# Designing a minibinder against tellurite resistance protein TerB

The target is tellurite resistance protein TerB from Bacteroidota, possibly a single domain of it.

Target sequence: MATGNSFDELLNTKKKKLSFFQNLIIVATADRYLDEQESDFLVTIGQQLELSEQDTSPIAENLGVLSFIIPEDGMQKTLELQTLVMMMLQDGNLADKEYNLCLEYARRVGYPKELLDDMINQLKVGQ

Starting binder: DDLELAKLYLDFNKENIKEAFGIKKLFKENKGDPEGRRRIRRRARRAIREAEEEAEENPKLPPTAYKFLYIFLFLLLAKSGDFYFFLND

Backbone model:
């Protein structure tokens, strides 16, 4: 693509990148199934976002008390919700706790439950 | 206004997400087949170009909307450990 790192083109500040990373971790650690593979995935995401250990250590050290960071930009809101749902649907089933976190995020960004449910159904069909 | 834009992105990304899952499946099926994986990478790059053209045709979408497909592919391939093959350009 034109500039190499497409994350920079959509998440063009460190603040946006940290918001994206923190919101992913909240969902990824919701059912405490963070295994070595999921850990490696999150490290890879942090590296692609060009986040240092100094940037990510406070997030990793506070997993039980993190709150969603609500983005101001509508594209980021949509990207983050679709990403959360896609990540959870990769394994086939969406656990109740994970669904409730996605619903909480949708509510915080101003999206109705019906939109989240449509997104989940569309992504299930795409698999 | 925000909700209307979210619906537009969801509709725009519906087929892109399907393509991303298809590409992930094909990468997995062609493990150990470098020629097969190169063909699939060319398919992925074509899909990104087509998404760019579609976004340009829709004045309600920002021009960067096509990058959703790149990010979807990256996230899917990173989870399976295959994203290094994709990043080589």
């Amino acid at each position: 693509m034109a500039t190499g790192n497409s994350f920079d083109e959509l998440l063009n500040t460190k603040k946006k990148k940290l918001s994206f990373f923190q919101n992913l971790i909240i969902v990824a650690t919701a059912d405490r199934y963070l295994d070595e593979q999921e850990s490696d995935f999150l490290v890879t995401i942090g590296q692609q976002l060009e986040l240092s250990e100094q940037d990510t250590s406070p997030i990793a050290e506070n997993l039980g008390v993190l709150s969603f960071i609500i983005p101001e930009d509508g594209m980021q809101k949509t990207l983050e919700l679709q990403t959360l749902v896609m990540m959870m649907l990769q394994d086939g089933n969406l656990a109740d706790k994970e669904y409730n976190l996605c619903l909480e995020y949708a509510r915080r960004v101003g999206y109705p439950k019906e939109l989240l449910d449509d997104m989940i159904n569309q992504l299930k069909v795409g698999q | 206004d925000d909700l209307e834009l979210a619906k537009l992105y969801l509709d725009f990304n519906k087929e892109n997400i399907k393509e991303a899952f298809g590409i992930k499946k094909l990468f997995k099926e062609n493990k150990g087949d470098p020629e097969g994986r190169r063909r699939i990478r060319r398919r992925a790059r074509r899909a990104i170009r087509e998404a760019e053209e579609e976004a340009e045709e829709n004045p309600k979408l920002p021009p960067t909307a096509y990058k959703f497909l790149y990010i979807f592919l990256f996230l899917l391939l990173a989870k399976s450990g295959d994203f290094y093959f994709f990043l080589n350009d």

All structures and outcomes here are computed predictions, untested by experiment.

## Helix 1 and the approach to helix 3

Q: Binder L10, in helix 1, rests against target L115, M119 and Q122. What does L10→Y do?

A: It brings a large predicted loss, and the binder cannot be placed reliably. A rigid aromatic ring may be too bulky for this mostly nonpolar patch.

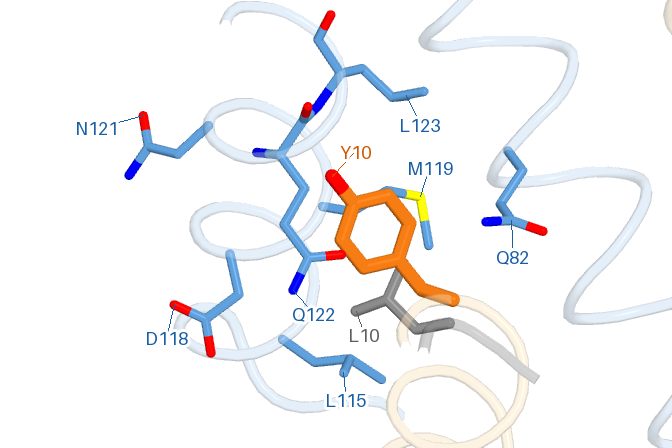
L10→Y is overlaid on the parent pose near target L115, M119 and Q122, with the old side chain gray, the new one orange and target residues blue. Each close-up shows one of several predicted models, with close polar atoms joined by dashes; some don't hold up in repeat predictions, and the text doesn't count them.

Q: Farther along helix 1, F21 touches target G126 and Q127. How does F21→I fare?

A: The mutation is computed to be strongly unfavorable. The binder adopts a different pose, with I21 against target Q90, suggesting that the broad ring helps set its position.

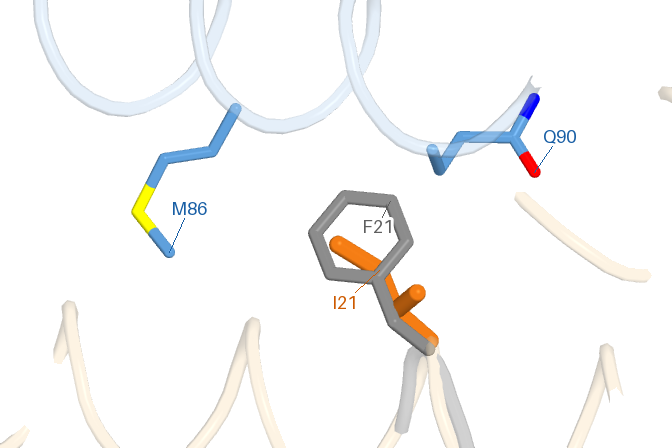
F21→I appears beside target M86 and Q90, with the binders overlaid.

Q: In helix 3, K67 contacts target S6 and forms a salt bridge with target E9. What follows from K67→S?

A: The predicted loss is large, and no dependable pose emerges. Short, neutral serine cannot replace the charge pair, which may help anchor the helix.

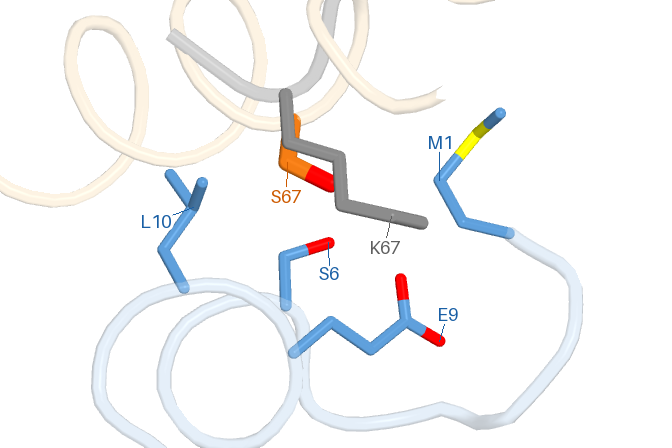
K67→S is overlaid on the parent pose near target S6 and E9.

Q: Binder K7 grazes target L115, K18 has no lasting contact, and loop residue T64 brushes target L10 and M75. What about K7→W + K18→S + T64→L?

A: This candidate is computed to be highly unfavorable. Its placement is uncertain, so contacts cannot show which mutation is responsible.

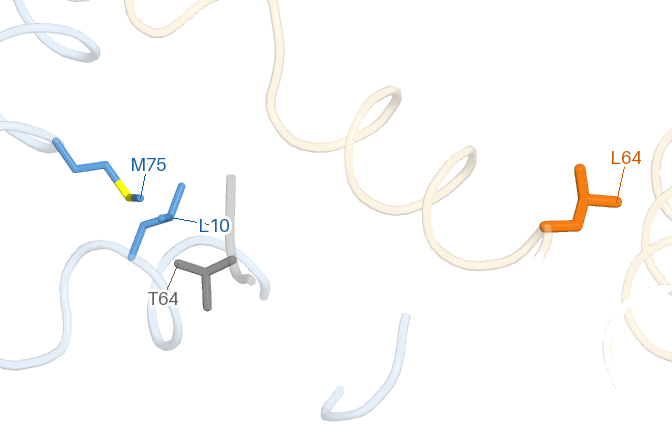
T64→L is overlaid on the parent pose near target L10 and M75.

Q: Helix 3 residue F68 sits among target L10, M75, T78 and L79. What is the effect of F68→Y?

A: The prediction is essentially unchanged, and the parent sequence stays. Y68 keeps only target L79, so the ring's other contacts appear dispensable.

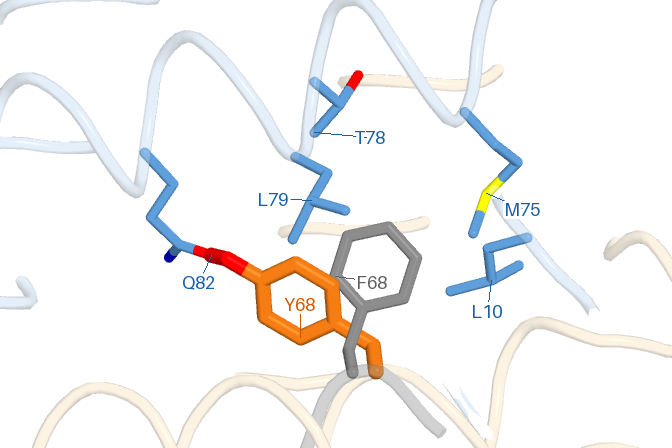
F68→Y is shown among target L10, M75, T78 and L79.

Q: Early in helix 1, L3 leans on target P112. How does L3→I compare?

A: A large predicted loss follows, without a reliable pose. Isoleucine branches close to the backbone and may suit this helix less, but the contacts do not explain so large an effect.

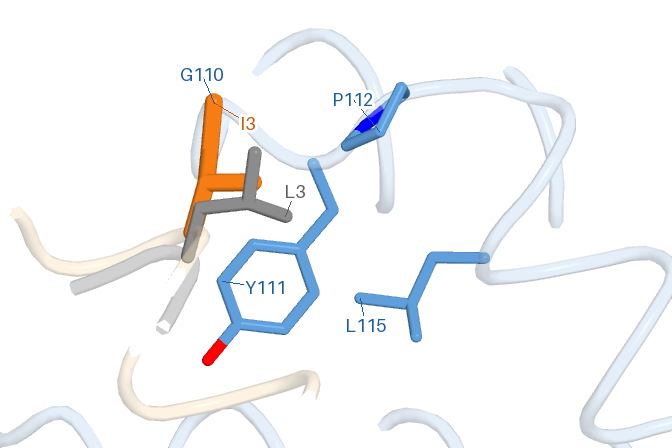
L3→I is shown near target Y111, P112 and L115.

Q: Binder L10 still meets target L115, M119 and Q122. What happens with L10→Q?

A: It is computed to be very unfavorable, leaving the pose unresolved. Together with the tyrosine result, this suggests a preference for a nonpolar chain without a ring.

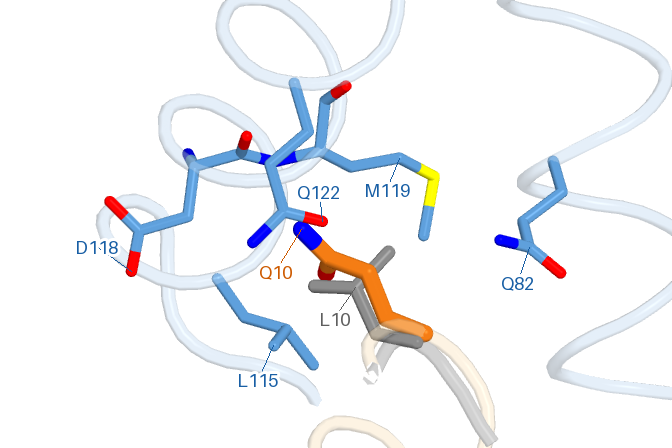
L10→Q is overlaid on the parent pose near target L115, M119 and Q122.

Q: With binder F68 against target L10, M75, T78 and L79, what does F68→M do?

A: It yields a predicted gain and becomes the parent sequence. M68 retains target M75, T78 and L79, and its flexible chain may settle among them more easily than either aromatic ring.

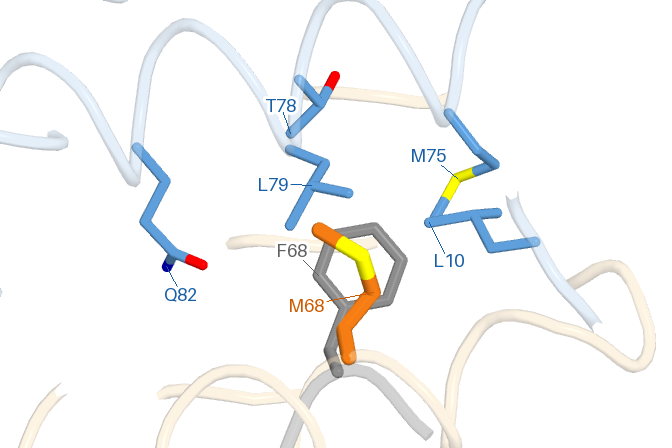
F68→M is shown with target M75, T78 and L79.

## Helix 3 and its neighbors

Q: Loop residue P62 touches target M75, while helix 4's F83 now has no stable contact. Helix 3's K79 lies against target F41, makes a backbone hydrogen bond to Q37, and bonds to the target backbone at M86 and L89. What comes of P62→A + K79→S + F83→Q?

A: The computed result is about even, so the parent sequence stands. S79 keeps target Q37 and F41 and hydrogen-bonds to Q90, while binder Q83 reaches target T44. These contacts may offset losses elsewhere, including A62's release of target M75.

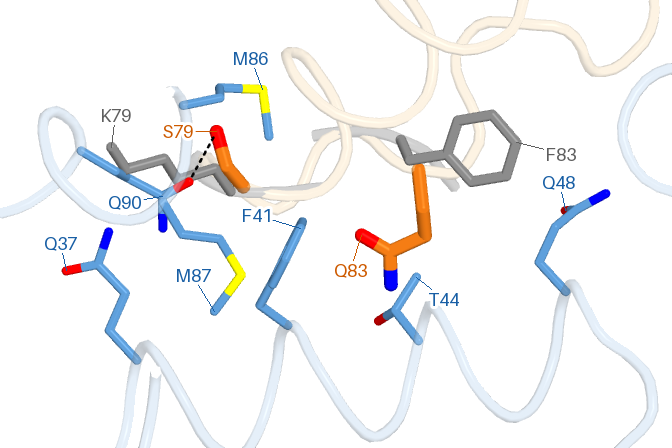
K79→S and F83→Q are shown with target Q37, F41, T44 and Q90.

Q: Helix 1's I17 touches target Q122, T64 skims target E9 and L10, and helix 4's Y84 has no consistent partner. How does I17→Y + T64→L + Y84→S fare?

A: The candidate shows a large predicted loss. In a different pose, Y17 meets target M86 and M87, L64 meets target K17, L49 and E50, and S84 stays free. T64→L has now appeared in two unfavorable combinations, but neither isolates it.

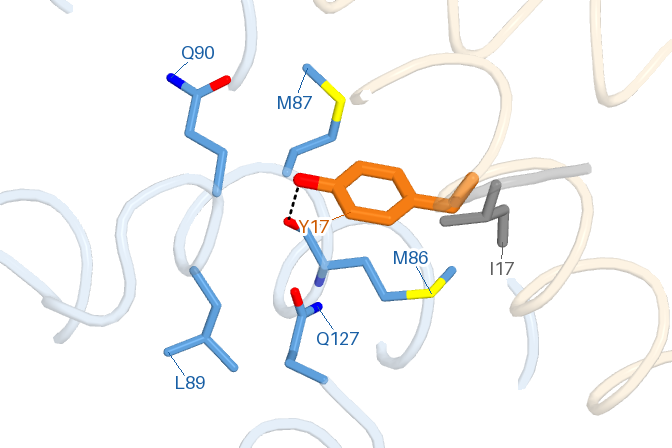
I17→Y appears near target M86 and M87, with the binders overlaid.

Q: Helix 1's D2 touches target G74 and forms a salt bridge with K77. In helix 3, Y70 contacts target S6, and I71 contacts target S6, F7, L10 and L79. What does D2→W + Y70→E + I71→Y do?

A: It is computed to be favorable, and all three mutations enter the parent sequence. Y71 lies among target F7, L10, F20, L79 and T83, hydrogen-bonding to T83. W2 has no regular contact, and E70 only grazes target S6.

The pose shifts, taking helix 1 contacts away from target P112, Y111 and L115 and toward L79 and Q82. Tyrosine plausibly suits a nonpolar pocket containing a hydroxyl partner, although its contribution is not isolated.

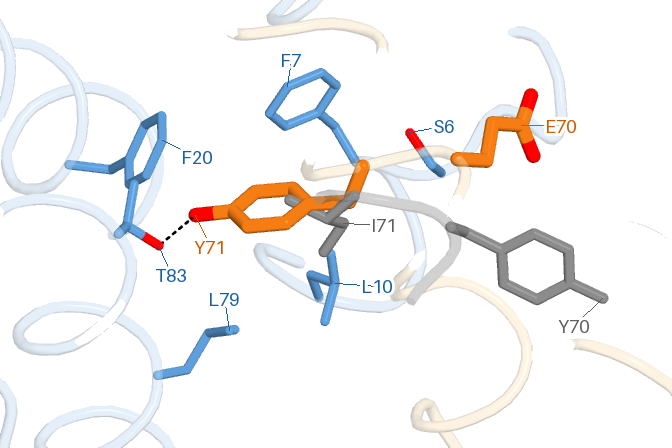
I71→Y and Y70→E are shown with target S6, F7, F20 and T83.

## Around target Q82, M86 and Q90

Q: Binder F21 now rests on target M86, Q90 and Q127. What about F21→N?

A: The result is a predicted loss. N21 merely brushes target G126 and Q127. Like isoleucine, asparagine probably lacks the surface to replace the ring.

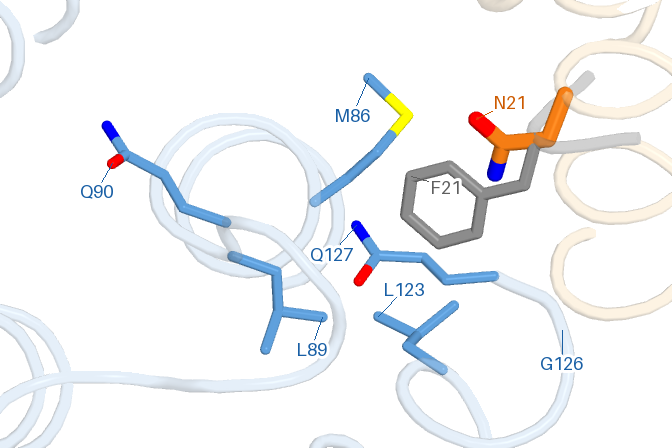
F21→N is shown near target M86, Q90 and Q127.

Q: Helix 3's L75 presses against target M86. How does L75→Q compare?

A: It is computed to be strongly unfavorable, with no trustworthy placement. Burying a polar amide against methionine is probably costly.

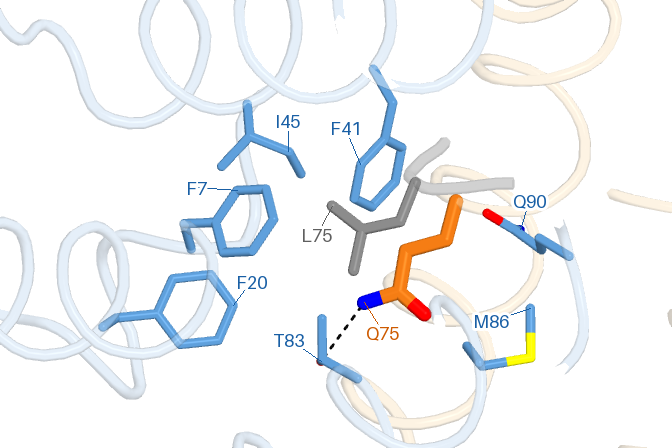
L75→Q is shown among target F41, I45, T83 and M86.

Q: Binder K79 touches target F41, M87 and Q90 and makes a backbone hydrogen bond to Q37. What follows from K79→V?

A: There is a large predicted loss. V79 keeps target F41 and Q90 but loses M87 and the Q37 bond. Serine kept that bond in an earlier, neutral combination, so polar bonding may matter more than length or charge.

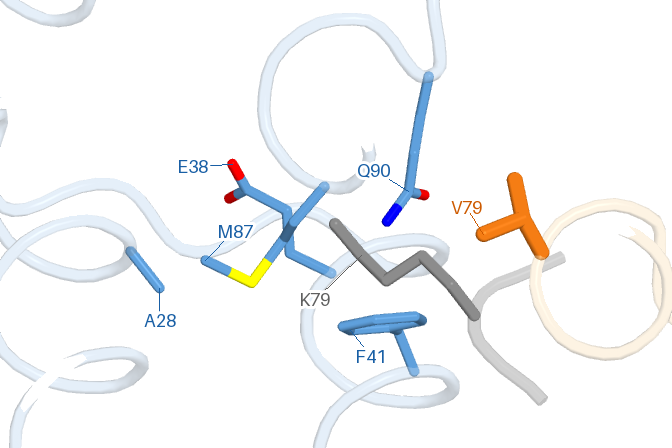
K79→V is shown with target F41, M87 and Q90.

Q: Binder L10 now contacts target T78 and Q82, with a backbone hydrogen bond to Q82. What does L10→M do?

A: A predicted gain makes this the parent sequence. M10 preserves those interactions and also reaches target L115 and M119. Being flexible, unlike tyrosine, and nonpolar, unlike glutamine, may let it span both patches, though those two were tried before the pose shifted.

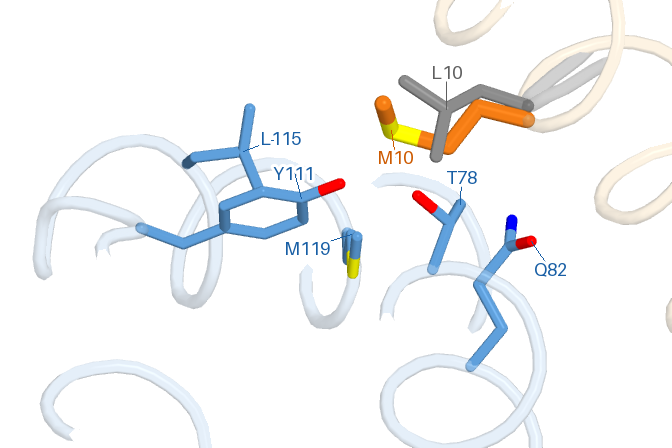
L10→M is shown with target T78, Q82, L115 and M119.

Q: Helix 3's L76 sits against target M86 and Q90. What happens with L76→Y?

A: This mutation is computed to be highly unfavorable. Y76 keeps target M86 and hydrogen-bonds to Q127, but binder F21 loses target M86 and Q90. The added ring may crowd its neighbor out.

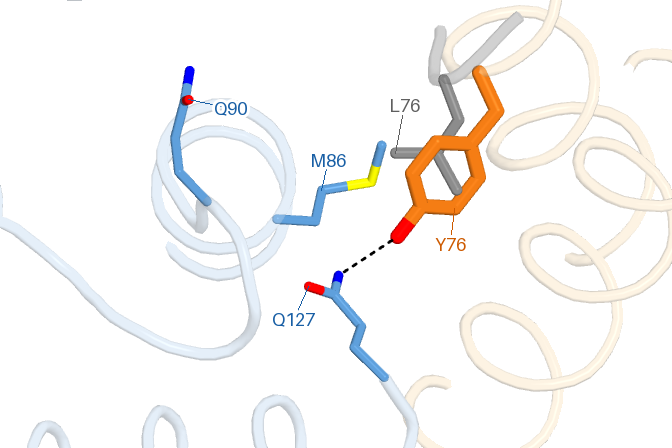
L76→Y is shown beside target M86, Q90 and Q127.

## Around target L79 and T83

Q: Helix 1's Y9 touches target M75 and L79, K67 pairs with target E9, and Y71 fills the pocket by target F20 and T83. How does Y9→E + K67→L + Y71→V fare?

A: The predicted loss is large. Binder E9 hydrogen-bonds to target T78, L67 contacts target S6, E9 and L10 without a salt bridge, and V71 retains only target F7 and L10. The emptier pocket and missing charge pair are plausible causes, but cannot be separated from the change at position 9.

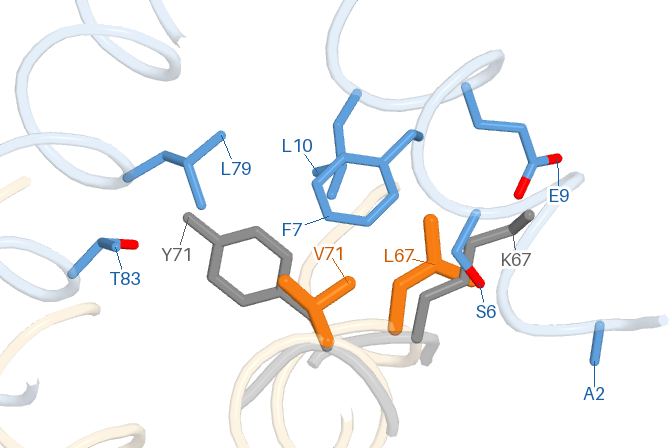
Y71→V and K67→L are shown with target F7, E9, L10 and T83.

Q: Helix 3's F72 lies on target L79 and M86. What is the effect of F72→K?

A: It is computed to be very unfavorable. K72 keeps target M86 and hydrogen-bonds to T83, but gives up L79, and binder M10 loses target T78 and its bond to Q82. The new bond probably cannot repay placing a charge in nonpolar surroundings.

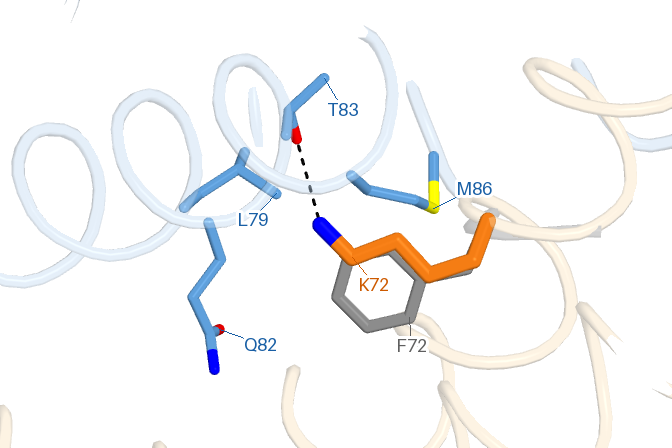
F72→K is shown among target L79, Q82, T83 and M86.

## The whole interface

The best design carries D2→W + L10→M + F68→M + Y70→E + I71→Y. It shows a large predicted gain over the start, with a confidently modelled interface.

Final binder: DWLELAKLYMDFNKENIKEAFGIKKLFKENKGDPEGRRRIRRRARRAIREAEEEAEENPKLPPTAYKMLEYFLFLLLAKSGDFYFFLND

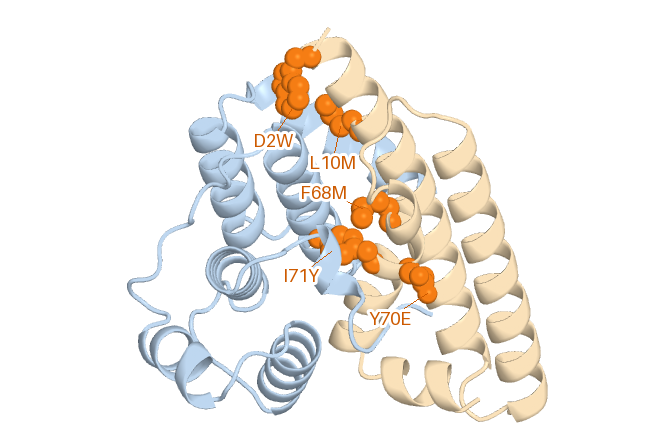
The final complex shows the target in pale blue, the binder in pale orange and the mutated side chains as orange spheres.

On binder helix 3, the predictions favor a largely nonpolar face: flexible M68 against target L79, aromatic F72 across target L79 and M86, and leucines at 75 and 76 against target M86. They also favor Y71 reaching target F20 and T83, though only as part of a combination. Polar anchors flank this face, with K67 opposite target E9 and a polar residue at 79 keeping the backbone bond to target Q37.

On helix 1, they favor methionine at 10, linking target T78 and Q82 with L115 and M119, and phenylalanine at 21 beside target M86 and Q90.

They disfavor lysine at binder position 72, polar amides at 10, 21 or 75, tyrosine at 10 or 76, and removal of the positive charge at 67. Branching near the backbone also fares poorly, as isoleucine at 3 or 21 and as valine at 79. A new hydrogen bond appears not to be worth disturbing the nonpolar packing around it.